Scientist: An arginine stands out on one helix of our target, a long charged side chain amid leucine, valine and methionine. The target is a DUF6455 domain-containing protein from Rhodobacterales, possibly just one domain of it, and the binder is a nanobody, numbered sequentially along its chain.

Target: MFKKTELHADLVNAMADKAGVDIGQEILSGHLGASALRGAVMLCTHCSHVGECQGHLRDGPQGVVPDYCLNKQMFETLKG

Starting nanobody: QVQLVESGGGLVQAGGSLRLSCAASGSTDNVYEVGWYRQAPGKQRELVATILVFNIIEYADSVKGRFTISRDNAKNTVYLQMNSLKPEDTAVYYCRHVLFEGSDEVDYWGQGTQVTVSS

Predicted complex (target, then binder):
């Protein structure tokens, strides 16, 4: 149960960290709600670039969200 | 396709405890929310507790501190530990799973299990 959605939730959280976004703090401050998180995970489960994503999280430049990331606009909005 | 079976309901005296179980079968990898709802006679179905991805857990105010939702992913089972039960907790308790099918959200419900709390 949750196996695929937990993987993609972890990827969303890790990409947020890579982009300089603290999802936990955004939730606590009210900037990010449950509906937006659900949408972010749903989009991420449709991503065909999981391997590239994991490589970017490991070795990619800090503060950069790849163009293929379906959640790029969300991360850019949260950065301000 | 998901099928949900609740168990663990019954008759219990006020102050007692019950543990509800919701066993899921089928394709559960895309589940992103699980929860318990309840419906008392003549009332609308209400949220009791949910677990969302990112380990976000929410409880109805009326059960905070008394009920605990948990899950066992290996067994595809969601639990509701109900302590310090009150007659007002009497209801049919329903398990709900929400998952993605393509770009759609789809929910599944169990058939419910009766909990009756006597004074």
């Amino acid at each position: 149960m949750f196996k695929k959605t937990e993987l993609h939730a972890d990827l969303v959280n890790a990409m947020a960290d890579k982009a300089g976004v603290d999802i936990g703090q955004e939730i606590l401050s009210g900037h990010l709600g449950a509906s937006a998180l659900r949408g972010a995970v749903m989009l991420c489960t449709h991503c065909s670039h999981v391997g590239e994503c994991q490589g970017h999280l490991r070795d990619g430049p800090q503060g950069v969200v790849p163009d293929y990331c379906l959640n790029k606009q969300m991360f850019e909005t949260l950065k301000g | 396709q998901v099928q949900l079976v609740e168990s663990g309901g019954g008759l219990v005296q006020a102050g007692g405890s019950l543990r509800l179980s919701c066993a899921a079968s089928g394709s559960t990898d895309n589940v992103y929310e699980v929860g318990w709802y309840r419906q008392a006679p003549g009332k609308q179905r209400e949220l009791v507790a949910t677990i969302l991805v990112f380990n976000i857990i929410e409880y109805a105010d009326s059960v905070k501190g008394r009920f605990t939702i948990s899950r066992d992913n290996a067994k595809n089972t969601v639990y509701l530990q109900m302590n310090s039960l009150k007659p007002e907790d009497t209801a049919v308790y329903y398990c709900r799973h929400v998952l993605f099918e393509g770009s759609d959200e789809v929910d599944y419900w169990g058939q419910g299990t009766q909990v009756t709390v006597s004074s």

Colleague: All the structures here are models, and every effect on binding is computed from them rather than measured. The starting design has no reliable placement on the target, so its contacts are unknown.

Scientist: Each step edits the best design so far, the parent. What does F54D do in the binder's CDR2?

Colleague: Predicted binding is reduced. Trading a ring for a charge leaves the placement uncertain, so no contact explains the loss.

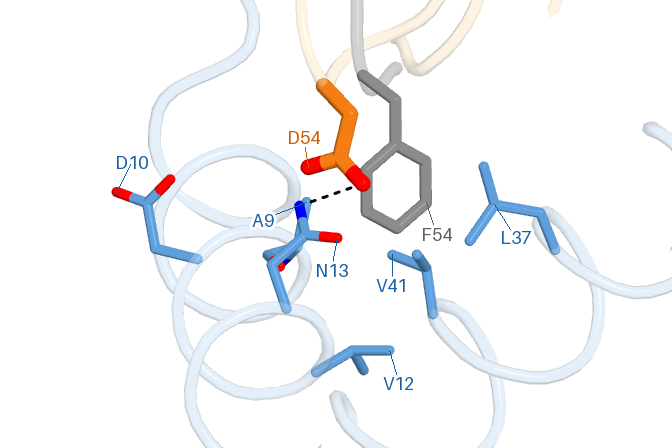
F54D near target A9, N13 and L37, with the old side chain gray, the new one orange and target residues blue. In every panel, a dashed line is a polar contact in that particular model; only those that persist from model to model count as bonds in the text.

Scientist: And Y32R/V53Q, making CDR1 and CDR2 more polar?

Colleague: That is expected to be a weaker binder. It finds no definite position either, and the two edits can't be separated.

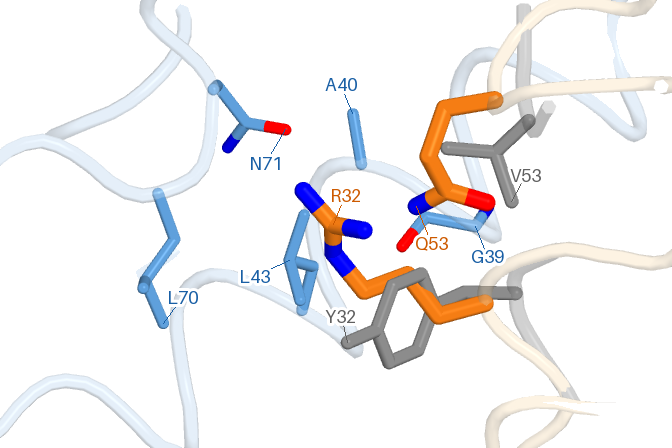
Y32R/V53Q near target G39, A40 and L43, with the old binder laid onto the new pose.

Scientist: What about S103G, removing a small CDR3 side chain?

Colleague: Computed binding goes down. Glycine may loosen the loop, but there is no dependable interface to check that against.

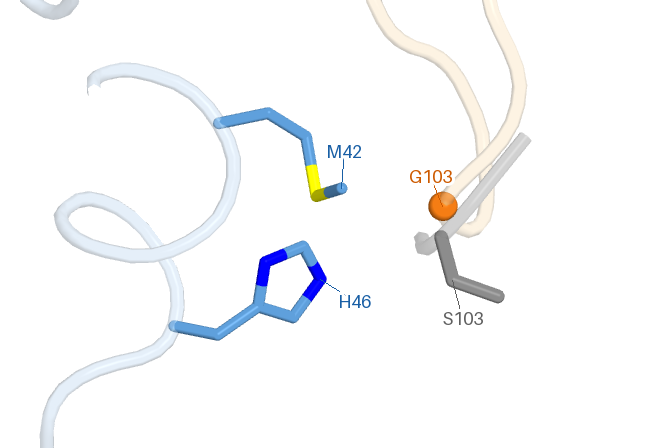
S103G with target M42 and H46.

Scientist: Suppose position 53 changes alone, with V53S?

Colleague: It is a predicted loss, still without a settled pose. Perhaps the position needs a hydrophobic side chain.

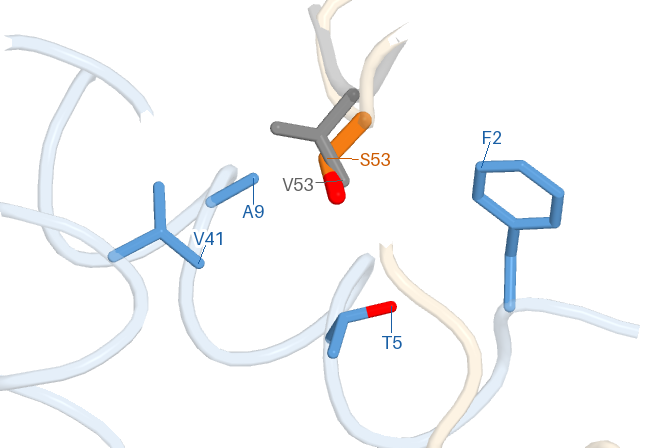
V53S with target F2, T5, A9 and V41.

Scientist: How does V31W fare, putting a large ring in CDR1?

Colleague: It is predicted to be deleterious. The placement stays unresolved, and so does the cause.

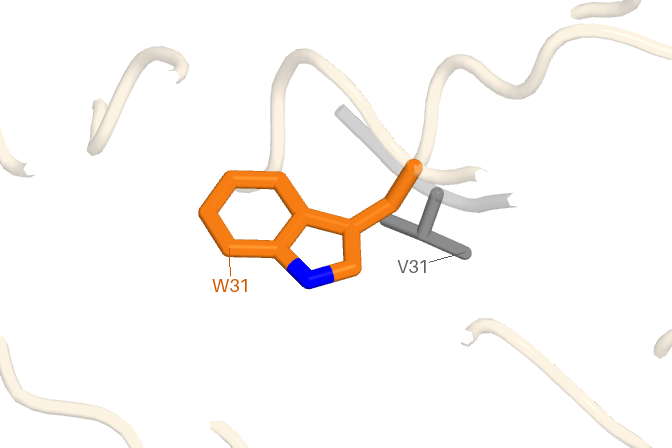
V31W, with the old binder laid onto the new pose and no target residue close enough to draw.

Scientist: F100Y adds just a hydroxyl in CDR3. Does that matter?

Colleague: Predicted binding is improved, and this becomes the parent. A credible pose appears, with Y100 against the target's arginine, R38, and its M42. Tyrosine may suit a spot that is partly charged and partly greasy, though no hydrogen bond from the hydroxyl shows up.

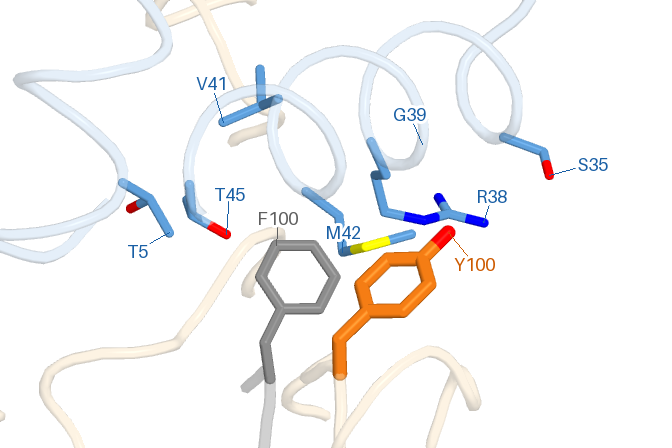
F100Y with target R38, G39 and M42.

Scientist: In that pose, the binder's Y32 touches target T5, R38, V41 and M42, while its V53 touches L37 and V41. What about Y32W/V53D?

Colleague: Computed binding goes down sharply, and the pose is no longer trustworthy. Tryptophan could crowd its site, or aspartate could be costly beside hydrophobic residues. Either might be responsible.

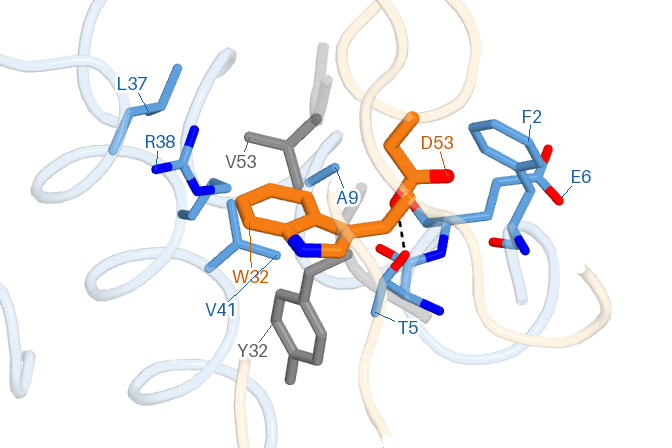
Y32W/V53D with target T5, L37, R38 and V41.

Scientist: And V53L, a longer hydrophobic side chain at that L37 and V41 contact?

Colleague: Predicted binding is essentially unchanged, so the parent stays. L53 keeps both partners and reaches R38, but the binder's F54 loses target V12 and V41. Those changes may cancel.

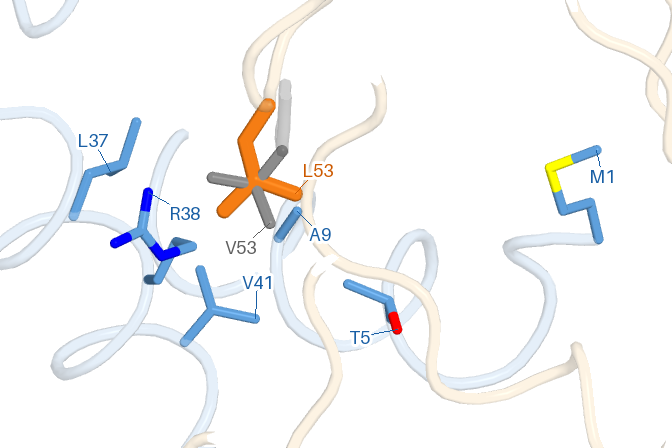
V53L with target L37, R38 and V41.

Scientist: What about V53L/V98I? In CDR3, V98 rests against target R38.

Colleague: The pair is a predicted gain, and both edits carry forward. L53 and F54 behave as in the previous step, and I98 still meets R38. The binder's T28 gains a backbone hydrogen bond with target F2, while its N73 loses a bond to M1. Since V53L alone is neutral, V98I seems to tip the balance in this background, perhaps by fitting more closely against arginine's hydrocarbon stem.

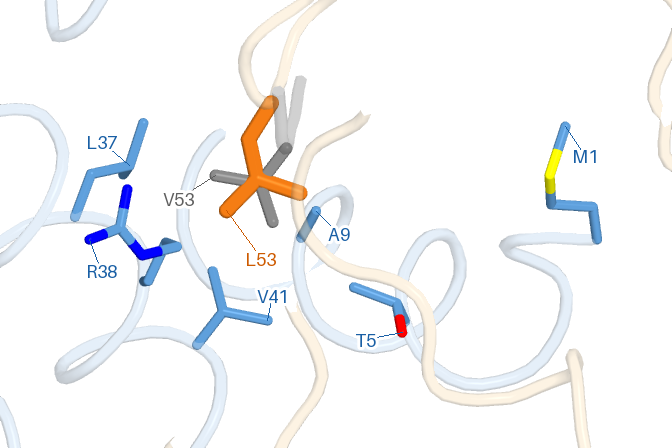
V53L, one edit of the pair, with target L37, R38 and V41.

Scientist: Then I98F/G102E? I98 contacts R38, and the binder's G102 only grazes target M42 and H46.

Colleague: That is predicted to be about neutral, and neither edit is kept. F98 stays on R38, and E102 finds no lasting partner. The binder's Y32 gains a hydrogen bond to the M42 backbone, but contacts with target M1, I23 and A34 disappear, possibly offsetting it.

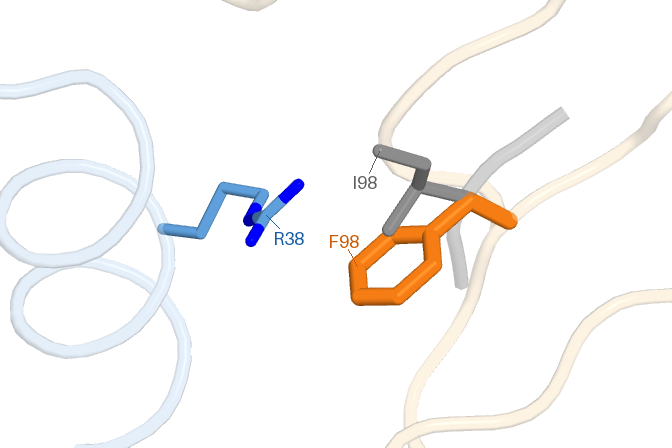
I98F with target R38.

Scientist: The binder's F54 now lies against target A9, N13, I23 and L37. What does F54L do?

Colleague: It is expected to be a much stronger binder, and becomes the parent. L54 keeps A9, N13 and I23 but gives up L37. Elsewhere the binder's D29 settles against target K4, and N73 regains its hydrogen bond to the M1 backbone. A smaller, still hydrophobic side chain may let the whole nanobody seat better.

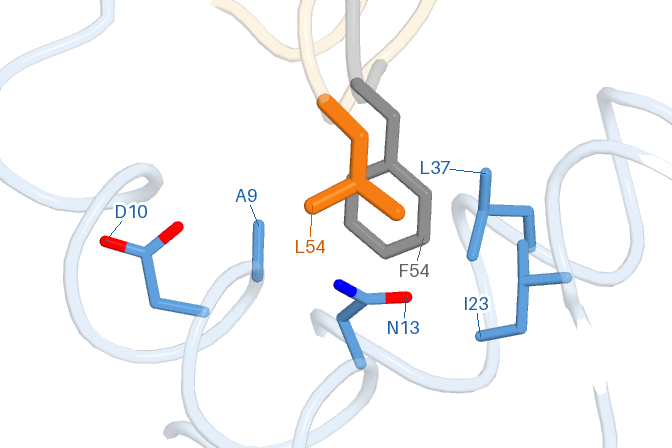
F54L with target A9, N13, I23 and L37.

Scientist: Next door, L53 touches target L37, R38 and V41. How about L53R?

Colleague: A large predicted loss follows, with no convincing pose. The edit would put a positive charge beside R38 and two hydrophobic residues. Together with the serine result, that suggests position 53 should stay nonpolar.

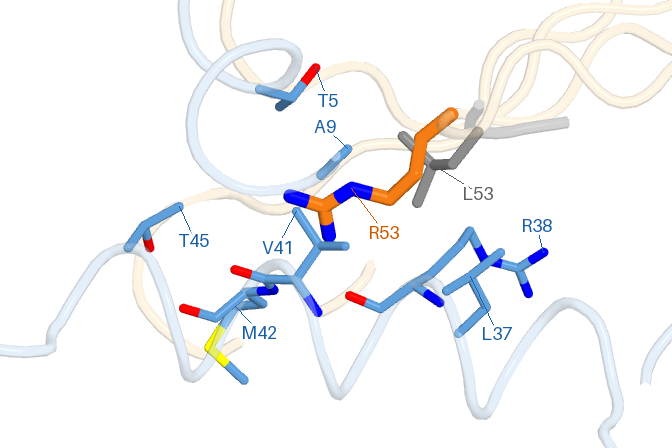
L53R near target L37, R38 and V41, with the variant laid onto the earlier design's pose.

Scientist: What about V31T/Y100L? V31 contacts target M1 and F2 and has a backbone hydrogen bond to T5, while Y100 covers R38 and M42.

Colleague: Predicted binding is reduced. T31 preserves valine's contacts, but L100 holds only M42. There are small additions, including a hydrogen bond from the binder's S103 to target H46, and N73 loses its backbone pairing with M1. Uncovering R38 is a plausible cause, though this pair can't establish it.

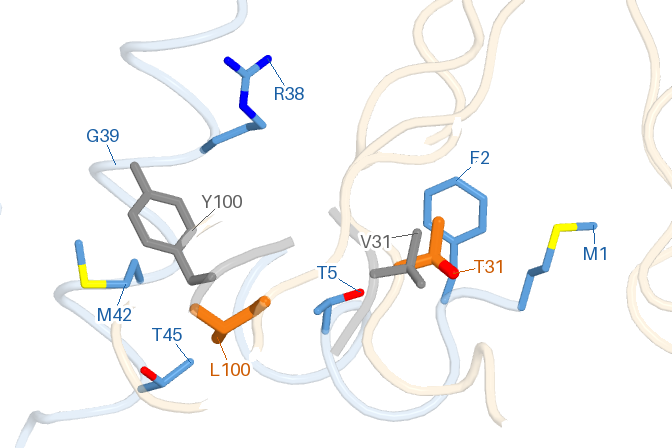
V31T/Y100L with target M1, F2, T5, R38 and M42.

Scientist: And Y100L by itself?

Colleague: Computed binding goes down steeply. Leucine again keeps M42 and misses R38, and the binder's E105 moving against R38 doesn't compensate. The tyrosine ring probably matters for spanning both. V31T apparently softens the loss in the previous step, though the contacts don't clearly say how.

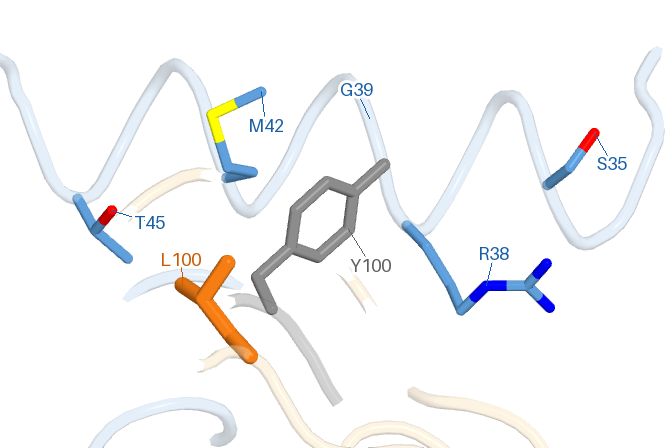
Y100L with target R38, G39 and M42.

Scientist: What does Y100P do at the same R38 and M42 contact?

Colleague: It is predicted to be strongly deleterious, and the placement becomes uncertain. Proline lacks tyrosine's reach and may also distort CDR3.

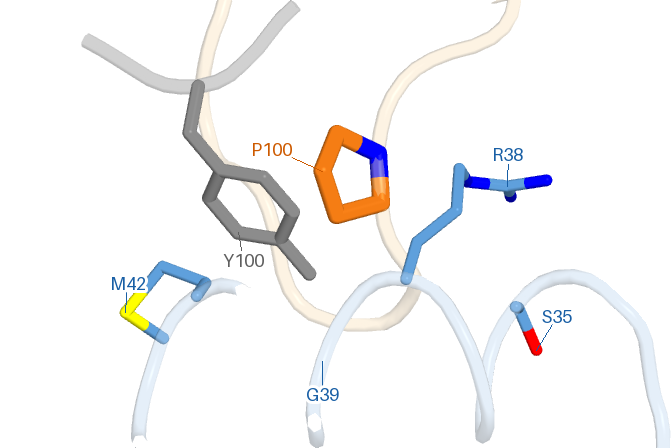
Y100P near target R38 and M42, with the variant laid onto the earlier design's pose.

Scientist: Consider Y32K/L54Y. Y32 sits among target T5, R38, V41 and M42, and L54 among A9, N13 and I23.

Colleague: That is expected to be a far weaker binder, with no reliable pose. Lysine could repel R38, and tyrosine restores bulk where leucine is favored over phenylalanine. Neither edit can be singled out.

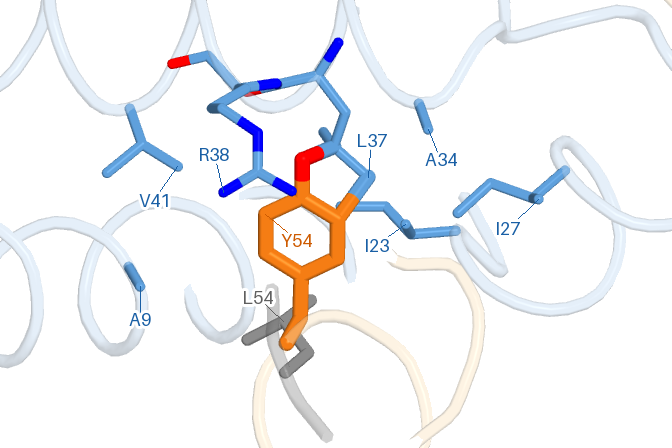
L54Y with target A9, I23 and L37.

Scientist: And D29K/Y32S? D29 leans on target K4 and pairs with its backbone, and Y32 has those same four partners.

Colleague: Predicted binding is greatly reduced, and the pose shifts. K29 touches F2 instead of K4, and S32 retains only R38. The binder's V31 loses M1 and T5, and E33 stops resting on R38, although Y100 and E105 add contacts there. Losing the broad ring may be costly, as may placing lysine near K4, but both happen together.

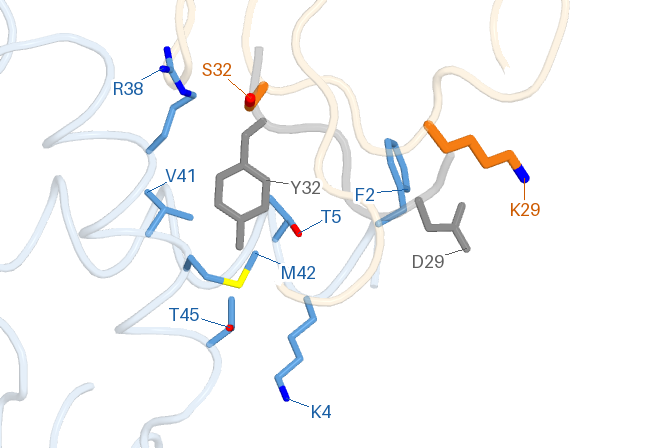
D29K/Y32S with target F2, K4, T5, R38, V41 and M42.

Scientist: What about I98L/Y100D? Both old residues touch R38, and Y100 also touches M42.

Colleague: It is a large predicted loss. L98 stays on R38, but D100 merely brushes M42 and makes no salt bridge. E105 moves against R38, and D29 stops leaning on K4. Losing tyrosine is the likely cause, given the other replacements at 100, but I98L isn't isolated.

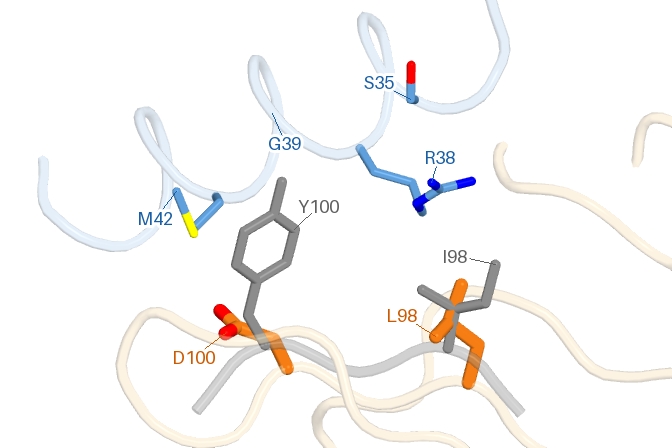
I98L/Y100D with target R38, G39 and M42.

Scientist: Which design comes out best overall?

Colleague: The one carrying V53L/F54L/V98I/F100Y. It is expected to be a much stronger binder than the start, although its modelled interface is only moderately confident.

Final nanobody: QVQLVESGGGLVQAGGSLRLSCAASGSTDNVYEVGWYRQAPGKQRELVATILLLNIIEYADSVKGRFTISRDNAKNTVYLQMNSLKPEDTAVYYCRHILYEGSDEVDYWGQGTQVTVSS

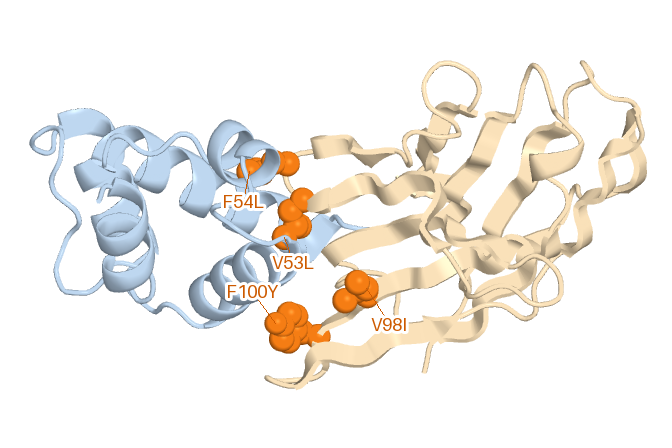
The final complex, with the target pale blue, the binder pale orange and side chains that differ from the start as orange spheres.

Scientist: So what does this target want from a binder?

Colleague: The predictions favor surrounding target R38. The binder's Y32, L53, I98 and Y100 lie against it, while E33 and E105 form salt bridges with it. Tyrosine is favored at 100, where it also covers M42. Y32 looks worth keeping too, though it only ever changes alongside another edit.

In CDR2, they favor medium-sized aliphatic side chains: leucine or valine at 53 for target L37 and V41, and leucine at 54 for A9, N13 and I23. The target's N-terminus is held by the binder's D29 and V31, with help from framework R71, which forms a salt bridge with E6, and from N73 and N76, which hydrogen-bond to the M1 backbone.

They argue against polar or charged residues at 53, aspartate or an aromatic ring at 54, and giving up the tyrosine at 100, even for an acid that might seem a natural partner for R38.